The surface this minibinder covered on NatK, a sensor histidine kinase from Bacillus subtilis, was the exposed edge of a beta sheet in the kinase domain, along with the hydrophobic patch beside it. All structures and binding effects here are model predictions, and experiments might tell a different story.

Target sequence: RNHDTMKHITAIKSAQPKADTQAYIQNWADQYSQYDRFLKGENAYVAGVLYDFLEKARASNVSVSLHMHTPLSSLPFSPADQVSLVGNILENALDSAAEAREKAEIKLETSLRSGLYVLTCENSTPGMDPKVLDTIYQSFGRSTKNGAHEGMGTYIIQKLVKGAFGRLDFTYRHPIFRLEIKIPFQK

Starting binder: MEDWVLIIFYRGENEKKRRIFMTLRIDSKEIPERVEKKQKKFVKKFGLNPKEYSYEIMPYSEYKRLYL

Backbone model:
């Protein structure tokens, strides 16, 4: 919360001409307010991750649908682990969707169901092989490419879900990749 | 041809209490023909620790019958 605010204040102070500074402030305020519905009710760390994701998706012309029937901050993890889990899920989705050959889309849903926290993320893909298979390889700590992350993002997702005794369901049906996570909630 | 499903279980002592950790379902039209015919070699590339995991590969209709 305060950390994200201080980053923006620092960036504002670092801006050069007065006109550039005002444009930066107004653009940030406009963008943050348009997302307020989705950021409200989240802790500062998760809200920061969501804001960053939404801005990158907009810059990459990726259409985003958010259907959060429960806050991401309700995930049964520390705030740091919530950021790691959510950040890596959204980063993987954005990396793939930004390369989609047709409609670039991401859909994120969260809900509580029968003692489970359920998170579903669907994203467009450029194609099945090797992008889809790389997601599975990365679940077990295998690096796939230079110029991208070392492949640790999906491994981090897997480790956090495993540590919470959760379940991961991957579905690929061209051009959509779907990740569903189910984590015991009442523990 | 049906969707292919890889199921990864937490390895446990009792098959009745075997718990699904991960599934991968791929539309049959998107599965490389080599993977369909050499499923064990395909899964071996994942480097699964056999002390922690076991797996099964089956058509989606069988997965639905057994687990859904």
């Amino acid at each position: 919360r305060n950390h994200d605010t201080m980053k923006h204040i620092t960036a504002i102070k670092s801006a050069q001409p007065k006109a550039d500074t005002q444009a930066y402030i107004q653009n940030w305020a406009d963008q943050y307010s348009q997302y307020d519905r989705f950021l409200k009710g989240e802790n500062a760390y998760v809200a920061g991750v969501l804001y960053d994701f939404l801005e990158k998706a907009r810059a990459s012309n990726v259409s985003v649908s958010l259907h959060m029937h429960t806050p991401l901050s309700s995930l049964p993890f520390s705030p740091a682990d919530q950021v790691s889990l959510v950040g890596n899920i959204l980063e993987n989705a954005l990396d793939s969707a930004a390369e989609a050959r047709e409609k670039a889309e991401i859909k994120l849903e969260t809900s509580l169901r029968s003692g489970l926290y359920v998170l579903t993320c669907e994203n467009s893909t450029p194609g099945m092989d090797p992008k889809v298979l790389d997601t599975i390889y990365q679940s077990f700590g295998r690096s796939t490419k230079n110029g991208a992350h070392e492949g640790m993002g999906t491994y981090i997702i897997q480790k956090l879900v495993k540590g919470a005794f959760g379940r991961l369901d991957f579905t690929y049906r061209h051009p959509i990749f779907r990740l569903e996570i189910k984590i015991p909630f009442q523990k | 041809m049906e969707d292919w499903v890889l199921i990864i279980f937490y390895r446990g002592e009792n098959e009745k209490k075997r718990r699904i950790f991960m599934t991968l379902r791929i539309d049959s039209k998107e599965i490389p023909e080599r993977v369909e015919k050499k499923q064990k070699k395909f899964v071996k590339k994942f480097g699964l620790n056999p002390k922690e995991y076991s797996y099964e590969i089956m058509p989606y209709s069988e997965y639905k019958r057994l687990y859904l």

The binder had 68 residues, so every higher number below belongs to the target. Its second strand extended the target's sheet through backbone hydrogen bonds with L168, F170 and Y172, while its first helix rested against L133, Y137 and F140. Each trial made swaps in the best design so far, called the reference.

## Trial 1

The first swaps were F21D, I26A and I31M. F21 nestled among the target's Q158, V161, K162 and L168, I26 touched Y172, and I31 had no steady partner. Predicted binding was far weaker, with no reliable placement of the binder. Putting a charge in F21's largely nonpolar site probably contributed.

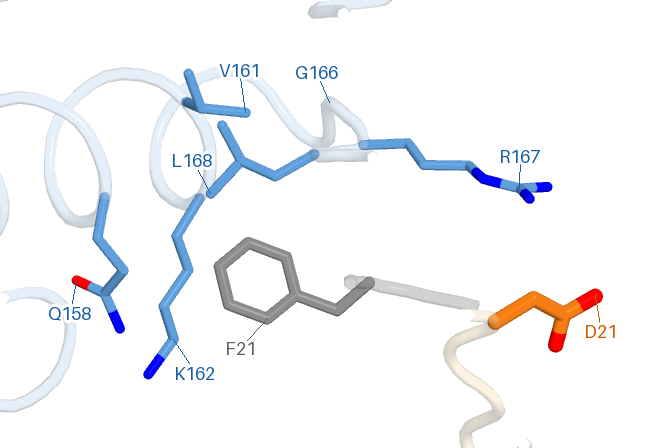
F21D near Q158, V161, K162 and L168, with the old side chain gray, the new one orange and target residues blue. Throughout, dashed lines are the polar contacts of just the one model drawn; the text goes by what most predictions agree on, which may be fewer bonds.

## Trial 2

K38A and Q39F changed two helix residues that lacked steady target contacts. The variant was predicted to bind far worse and could not be placed confidently. The contacts did not explain why.

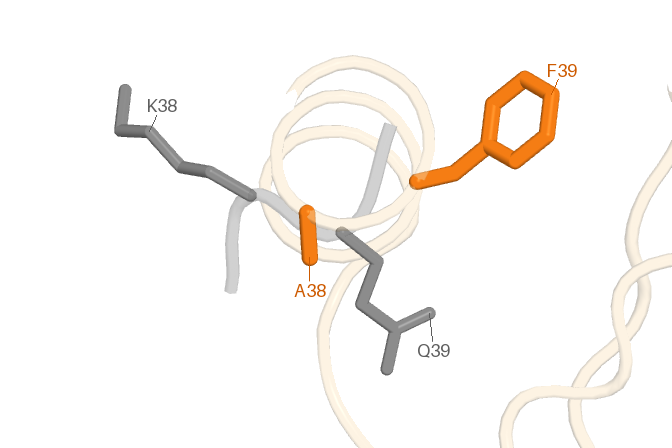
K38A and Q39F, with no target residue close enough to draw.

## Trial 3

Y10W, I26P and L48Q came together. Y10 hydrogen-bonded to G166's backbone, I26 lay against Y172, and L48 had no regular contact. The model made binding much less likely, leaving the complex uncertain. Proline, which suits strands poorly, may have distorted the pairing edge.

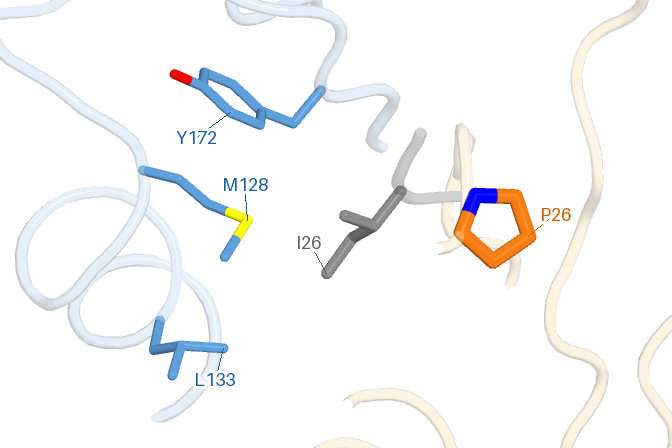
I26P near the target's M128, L133 and Y172.

## Trial 4

F21E replaced the ring beside V161 and L168, while R25K altered a strand residue touching T171, near the like-charged R173. The pair was expected to reduce affinity sharply, and no dependable arrangement emerged. Since lysine kept the positive charge, the acid at position 21 was the likelier cause.

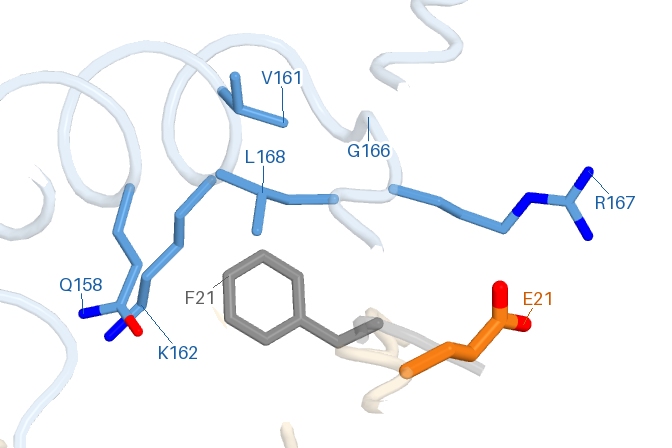
F21E among the target's Q158, V161, K162 and L168.

## Trial 5

K38A returned, now with K45Y. K38 had no steady partner, and K45 only grazed R142. This design was predicted to bind better and became the reference, carrying both swaps forward.

The binder shifted: A38 met L133, Y45 lay against Y137, and F42 reached I136 and F170, although Y10 lost its hydrogen bond to G166. Less charged side chains may have helped the helix settle on this hydrophobic patch, but neither swap was tested alone.

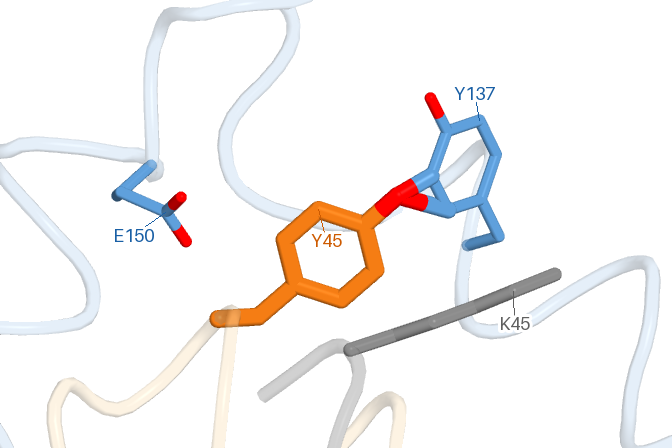
K45Y with the target's Y137 and E150.

## Trial 6

D3S, K41G and F42W changed a salt bridge to R173, a glancing contact with Y137, and the ring against I136 and F170, respectively. Together they were predicted to be very harmful, with no clear binding geometry. The missing charge pair, a helix loosened by glycine, or crowding in this pose could each have mattered.

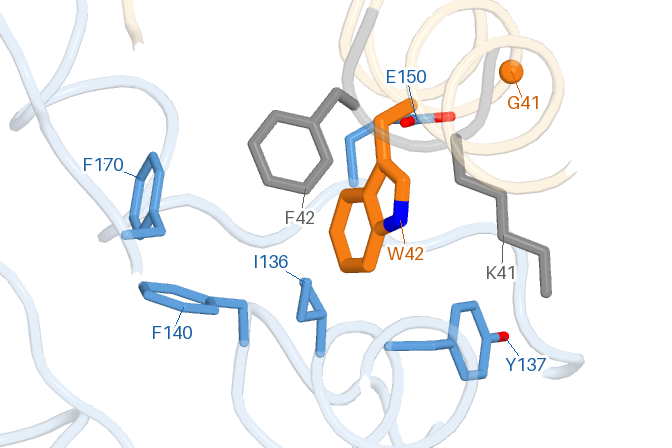
F42W and K41G near the target's I136, Y137 and F170.

## Trial 7

Next came M22W, L24W and V35I. M22 touched Q158, L168 and F170, L24 touched V132, I136 and F170, and V35 had no steady contact. Predicted binding was weaker. The binder adopted a different pose, with both tryptophans hydrogen-bonding to E91 and I35 still unengaged. The rings were probably too bulky for the space beside F170.

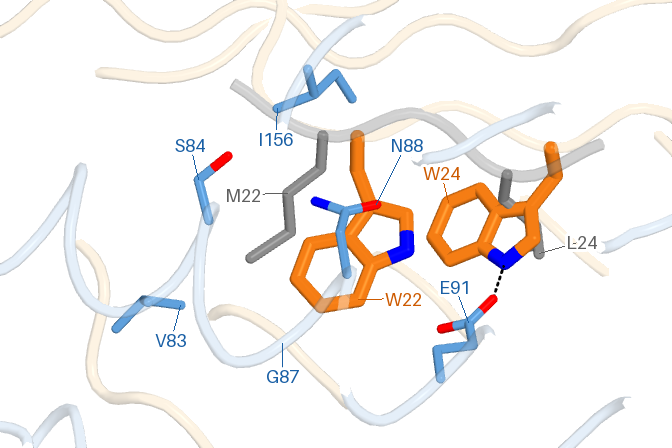
M22W and L24W with the target's G87, N88 and E91.

## Trial 8

Y10T, I26V and F42Y were combined. Y10 now leaned on K162, I26 had no stable partner, and F42 contacted I136 and F170. The variant was far less likely to bind, by the model, and its position was unresolved. Shortening Y10 or bringing a hydroxyl into the hydrophobic patch may have been costly.

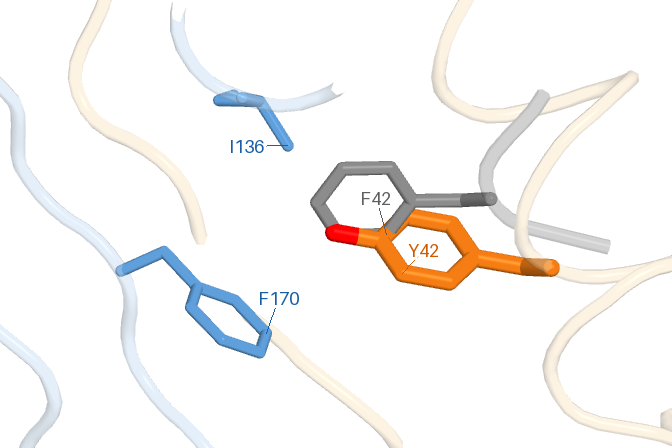
F42Y beside the target's I136 and F170.

## Trial 9

R34E reversed a positive charge near the target's K131, and K44G removed a side chain with no steady contact. Predicted binding was much weaker, without a trustworthy pose. Glycine may have destabilized the helix, outweighing any relief from charge repulsion.

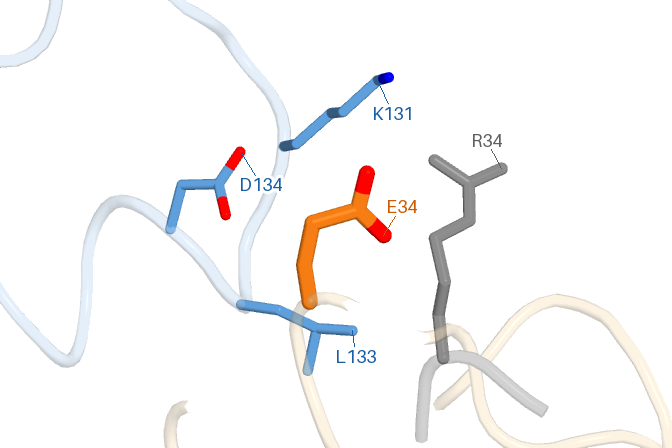
R34E near the target's K131, L133 and D134.

## Trial 10

F42I and Y45N replaced two helix rings, the first against I136 and F170, the second against Y137. The design was predicted to bind worse. I42 made no lasting contact, and N45 touched G141 instead, suggesting that the smaller side chains covered the patch less well.

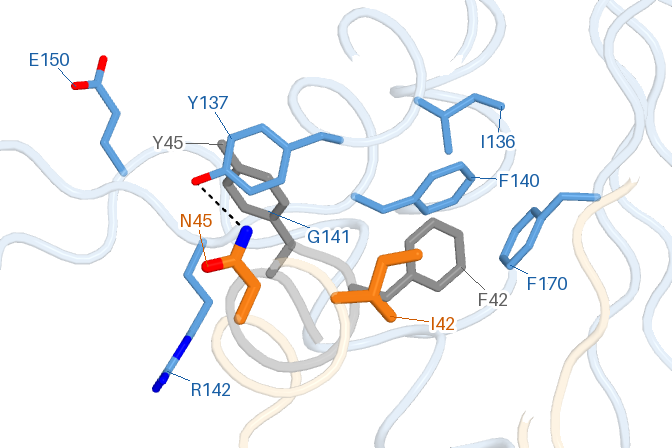
Y45N and F42I near the target's I136, Y137, G141 and F170.

## Trial 11

I20Y enlarged a strand residue lying against R167, and G47W enlarged a loop residue with no regular partner. The swaps were expected to reduce affinity greatly, and no convincing complex formed. The loop may have needed glycine's backbone freedom, though the tyrosine could also have been responsible.

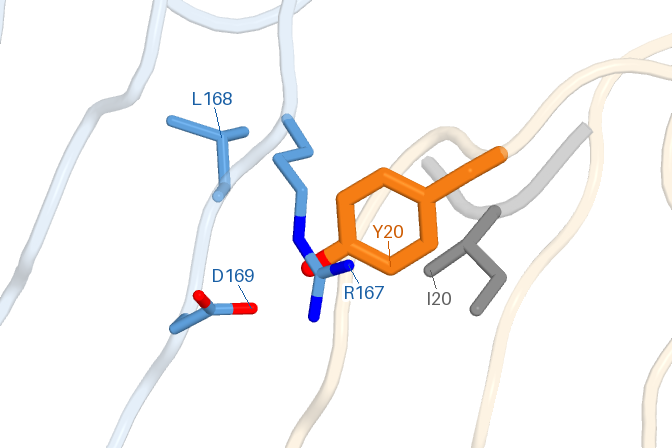
I20Y beside the target's R167, L168 and D169.

## Trial 12

Y10W changed the ring against K162, while T23E replaced a threonine that paired with L168 and F170 and hydrogen-bonded to D169. The combination was predicted to be very harmful, leaving the placement in doubt. Repulsion between the new glutamate and D169 was a plausible reason.

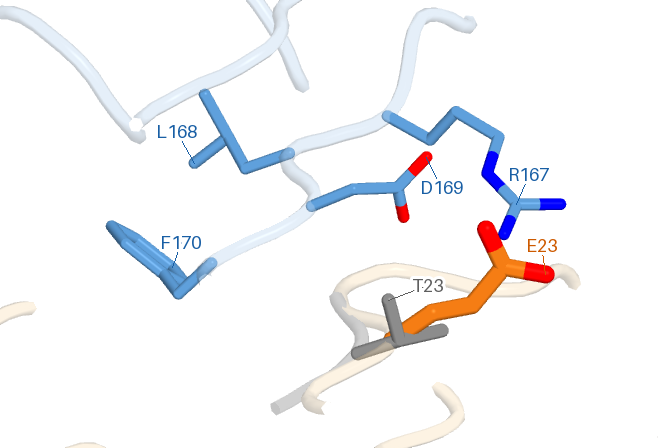
T23E facing the target's L168, D169 and F170.

## Trial 13

F46T and Y63Q removed two aromatics. F46 contacted T154, Q158 and F170, and Y63 hydrogen-bonded to R167. The variant was predicted to bind far worse and had no reliable pose. The shorter replacements probably offered less support on either side of the paired strand.

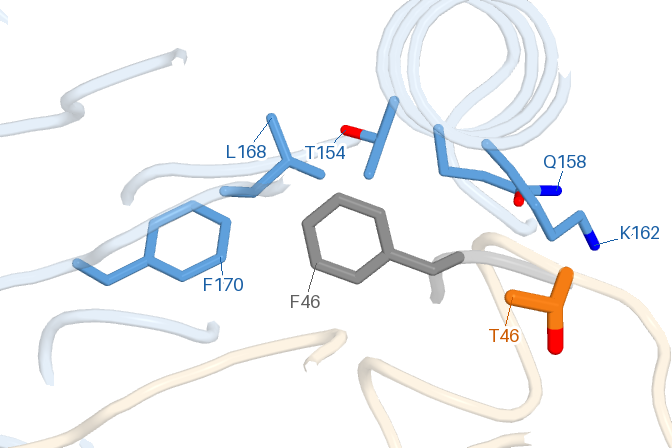
F46T near the target's T154, Q158 and F170.

## Trial 14

T23D, I26M and G47H changed D169's hydrogen-bond partner and two residues without steady contacts. By the model, binding became much less likely, and the geometry was unclear. As in trial 12, an acid facing D169 was suspect, but so was the loss of the loop glycine.

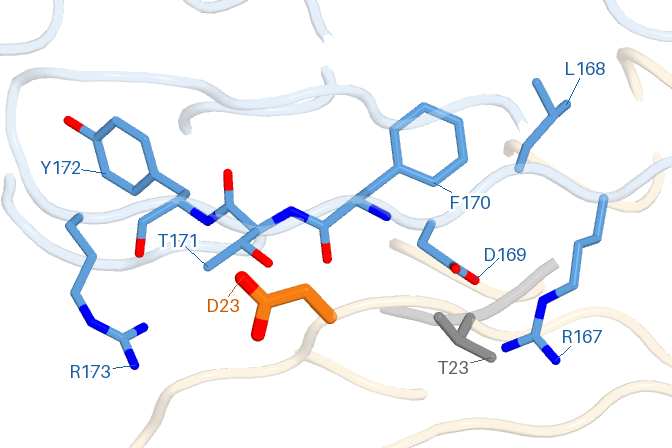
T23D along the target strand from R167 to R173.

## Trial 15

M22R replaced the methionine against Q158, L168 and F170, and L48Y changed a residue that just brushed Q158. Predicted binding was far weaker, with no settled arrangement. Arginine's charge was probably a poor match for the nonpolar L168 and F170.

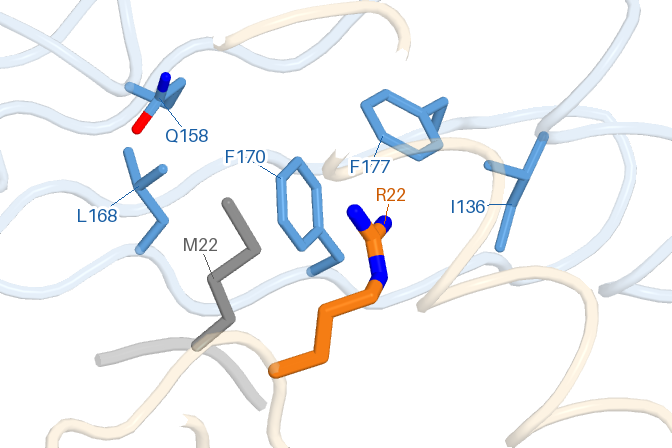
M22R near the target's I136, Q158, L168 and F170.

## Trial 16

P32V and Q39F changed helix positions without steady contacts, while Y45K restored lysine in place of the ring on Y137. The trio was expected to enhance affinity greatly, and all three swaps entered the new reference alongside A38.

The binder shifted again. K45 hydrogen-bonded to E150's backbone, V35 met Y137, and R25 and I26 regained their contacts with Y172. F42 left I136 and F170 for G141, Y155 and Q158. Yet V32 had no steady partner and F39 only skimmed Q158, so the gain may have come from reseating the helix, perhaps eased by removing proline. Q39F had also been in the unfavorable pair of trial 2, a reminder that one combination cannot settle a swap's worth.

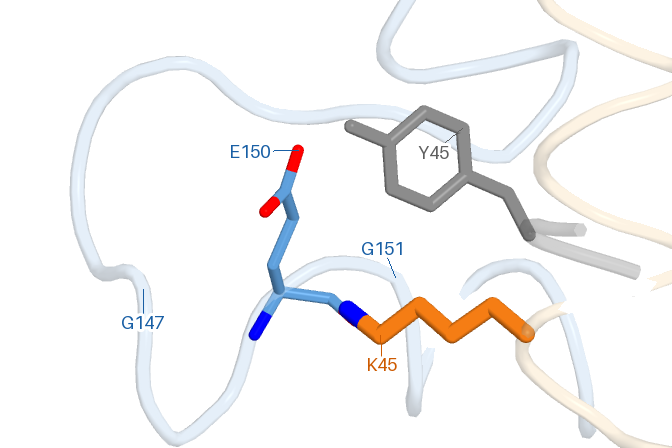
Y45K with the target's G147, E150 and G151.

## Trial 17

Y10M, F21I and L24P altered the contact with K162, the ring beside V161 and L168, and the leucine on I136 and F170. The design was predicted to bind much worse and could not be positioned with confidence. Proline may have broken the strand pairing, and isoleucine may have filled F21's site poorly.

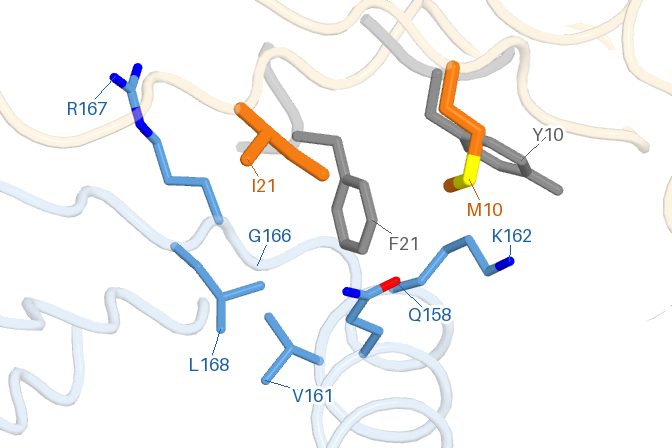
F21I and Y10M near the target's V161, K162 and L168.

## Trial 18

F42W enlarged the ring against G141, Y155 and Q158, and F46Y added a hydroxyl to the ring against G151, M152 and Y155. The pair was predicted to be harmless, with binding about unchanged, so the reference stayed.

W42 kept its neighbors and hydrogen-bonded to G141's backbone, while Y46 traded its packing for a hydrogen bond to E150's backbone. Gains and losses may have cancelled.

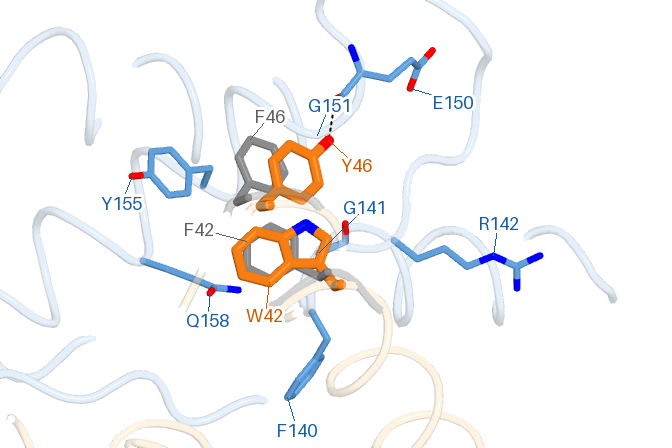
F42W and F46Y with the target's G141, E150, Y155 and Q158.

## What this target wants

The best design came from trial 16 and was predicted to bind far better than the start. Its net changes were P32V, K38A and Q39F.

Final binder: MEDWVLIIFYRGENEKKRRIFMTLRIDSKEIVERVEKAFKKFVKKFGLNPKEYSYEIMPYSEYKRLYL

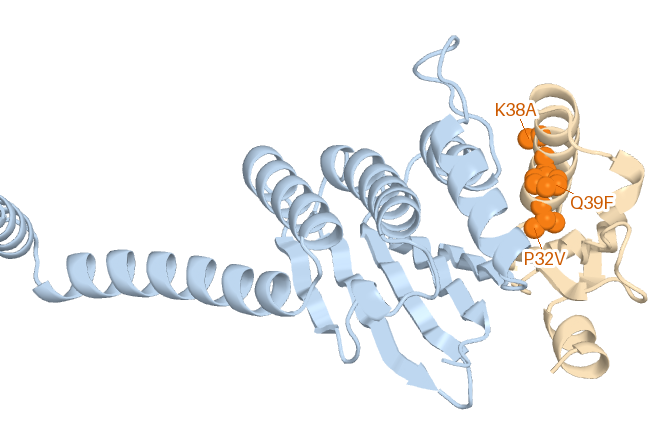
The final complex, with the target pale blue, the binder pale orange and side chains that differ from the start as orange spheres.

The predictions favored a binder strand pairing through positions 21, 23 and 25 with the target's L168, F170 and Y172. Along it, they favored phenylalanine at 21, medium-sized hydrophobic side chains at 22 and 24, and a neutral hydrogen-bonding threonine at 23, opposite D169. Around this core, binder D3 and D27 formed salt bridges with R173, while Y53 and Y63 hydrogen-bonded to K162 and R167.

On the binder's helix, the favored arrangement put nonpolar I31, V35 and A38 over L133 and Y137, aromatic rings at 42 and 46 near Y155, and K45 within reach of E150's backbone.

The predictions argued against acids at 21 or 23, arginine at 22, paired tryptophans at 22 and 24, proline in the pairing strand, new glycines in the helix, and replacing G47. Because every trial combined swaps, each of these preferences remains an inference.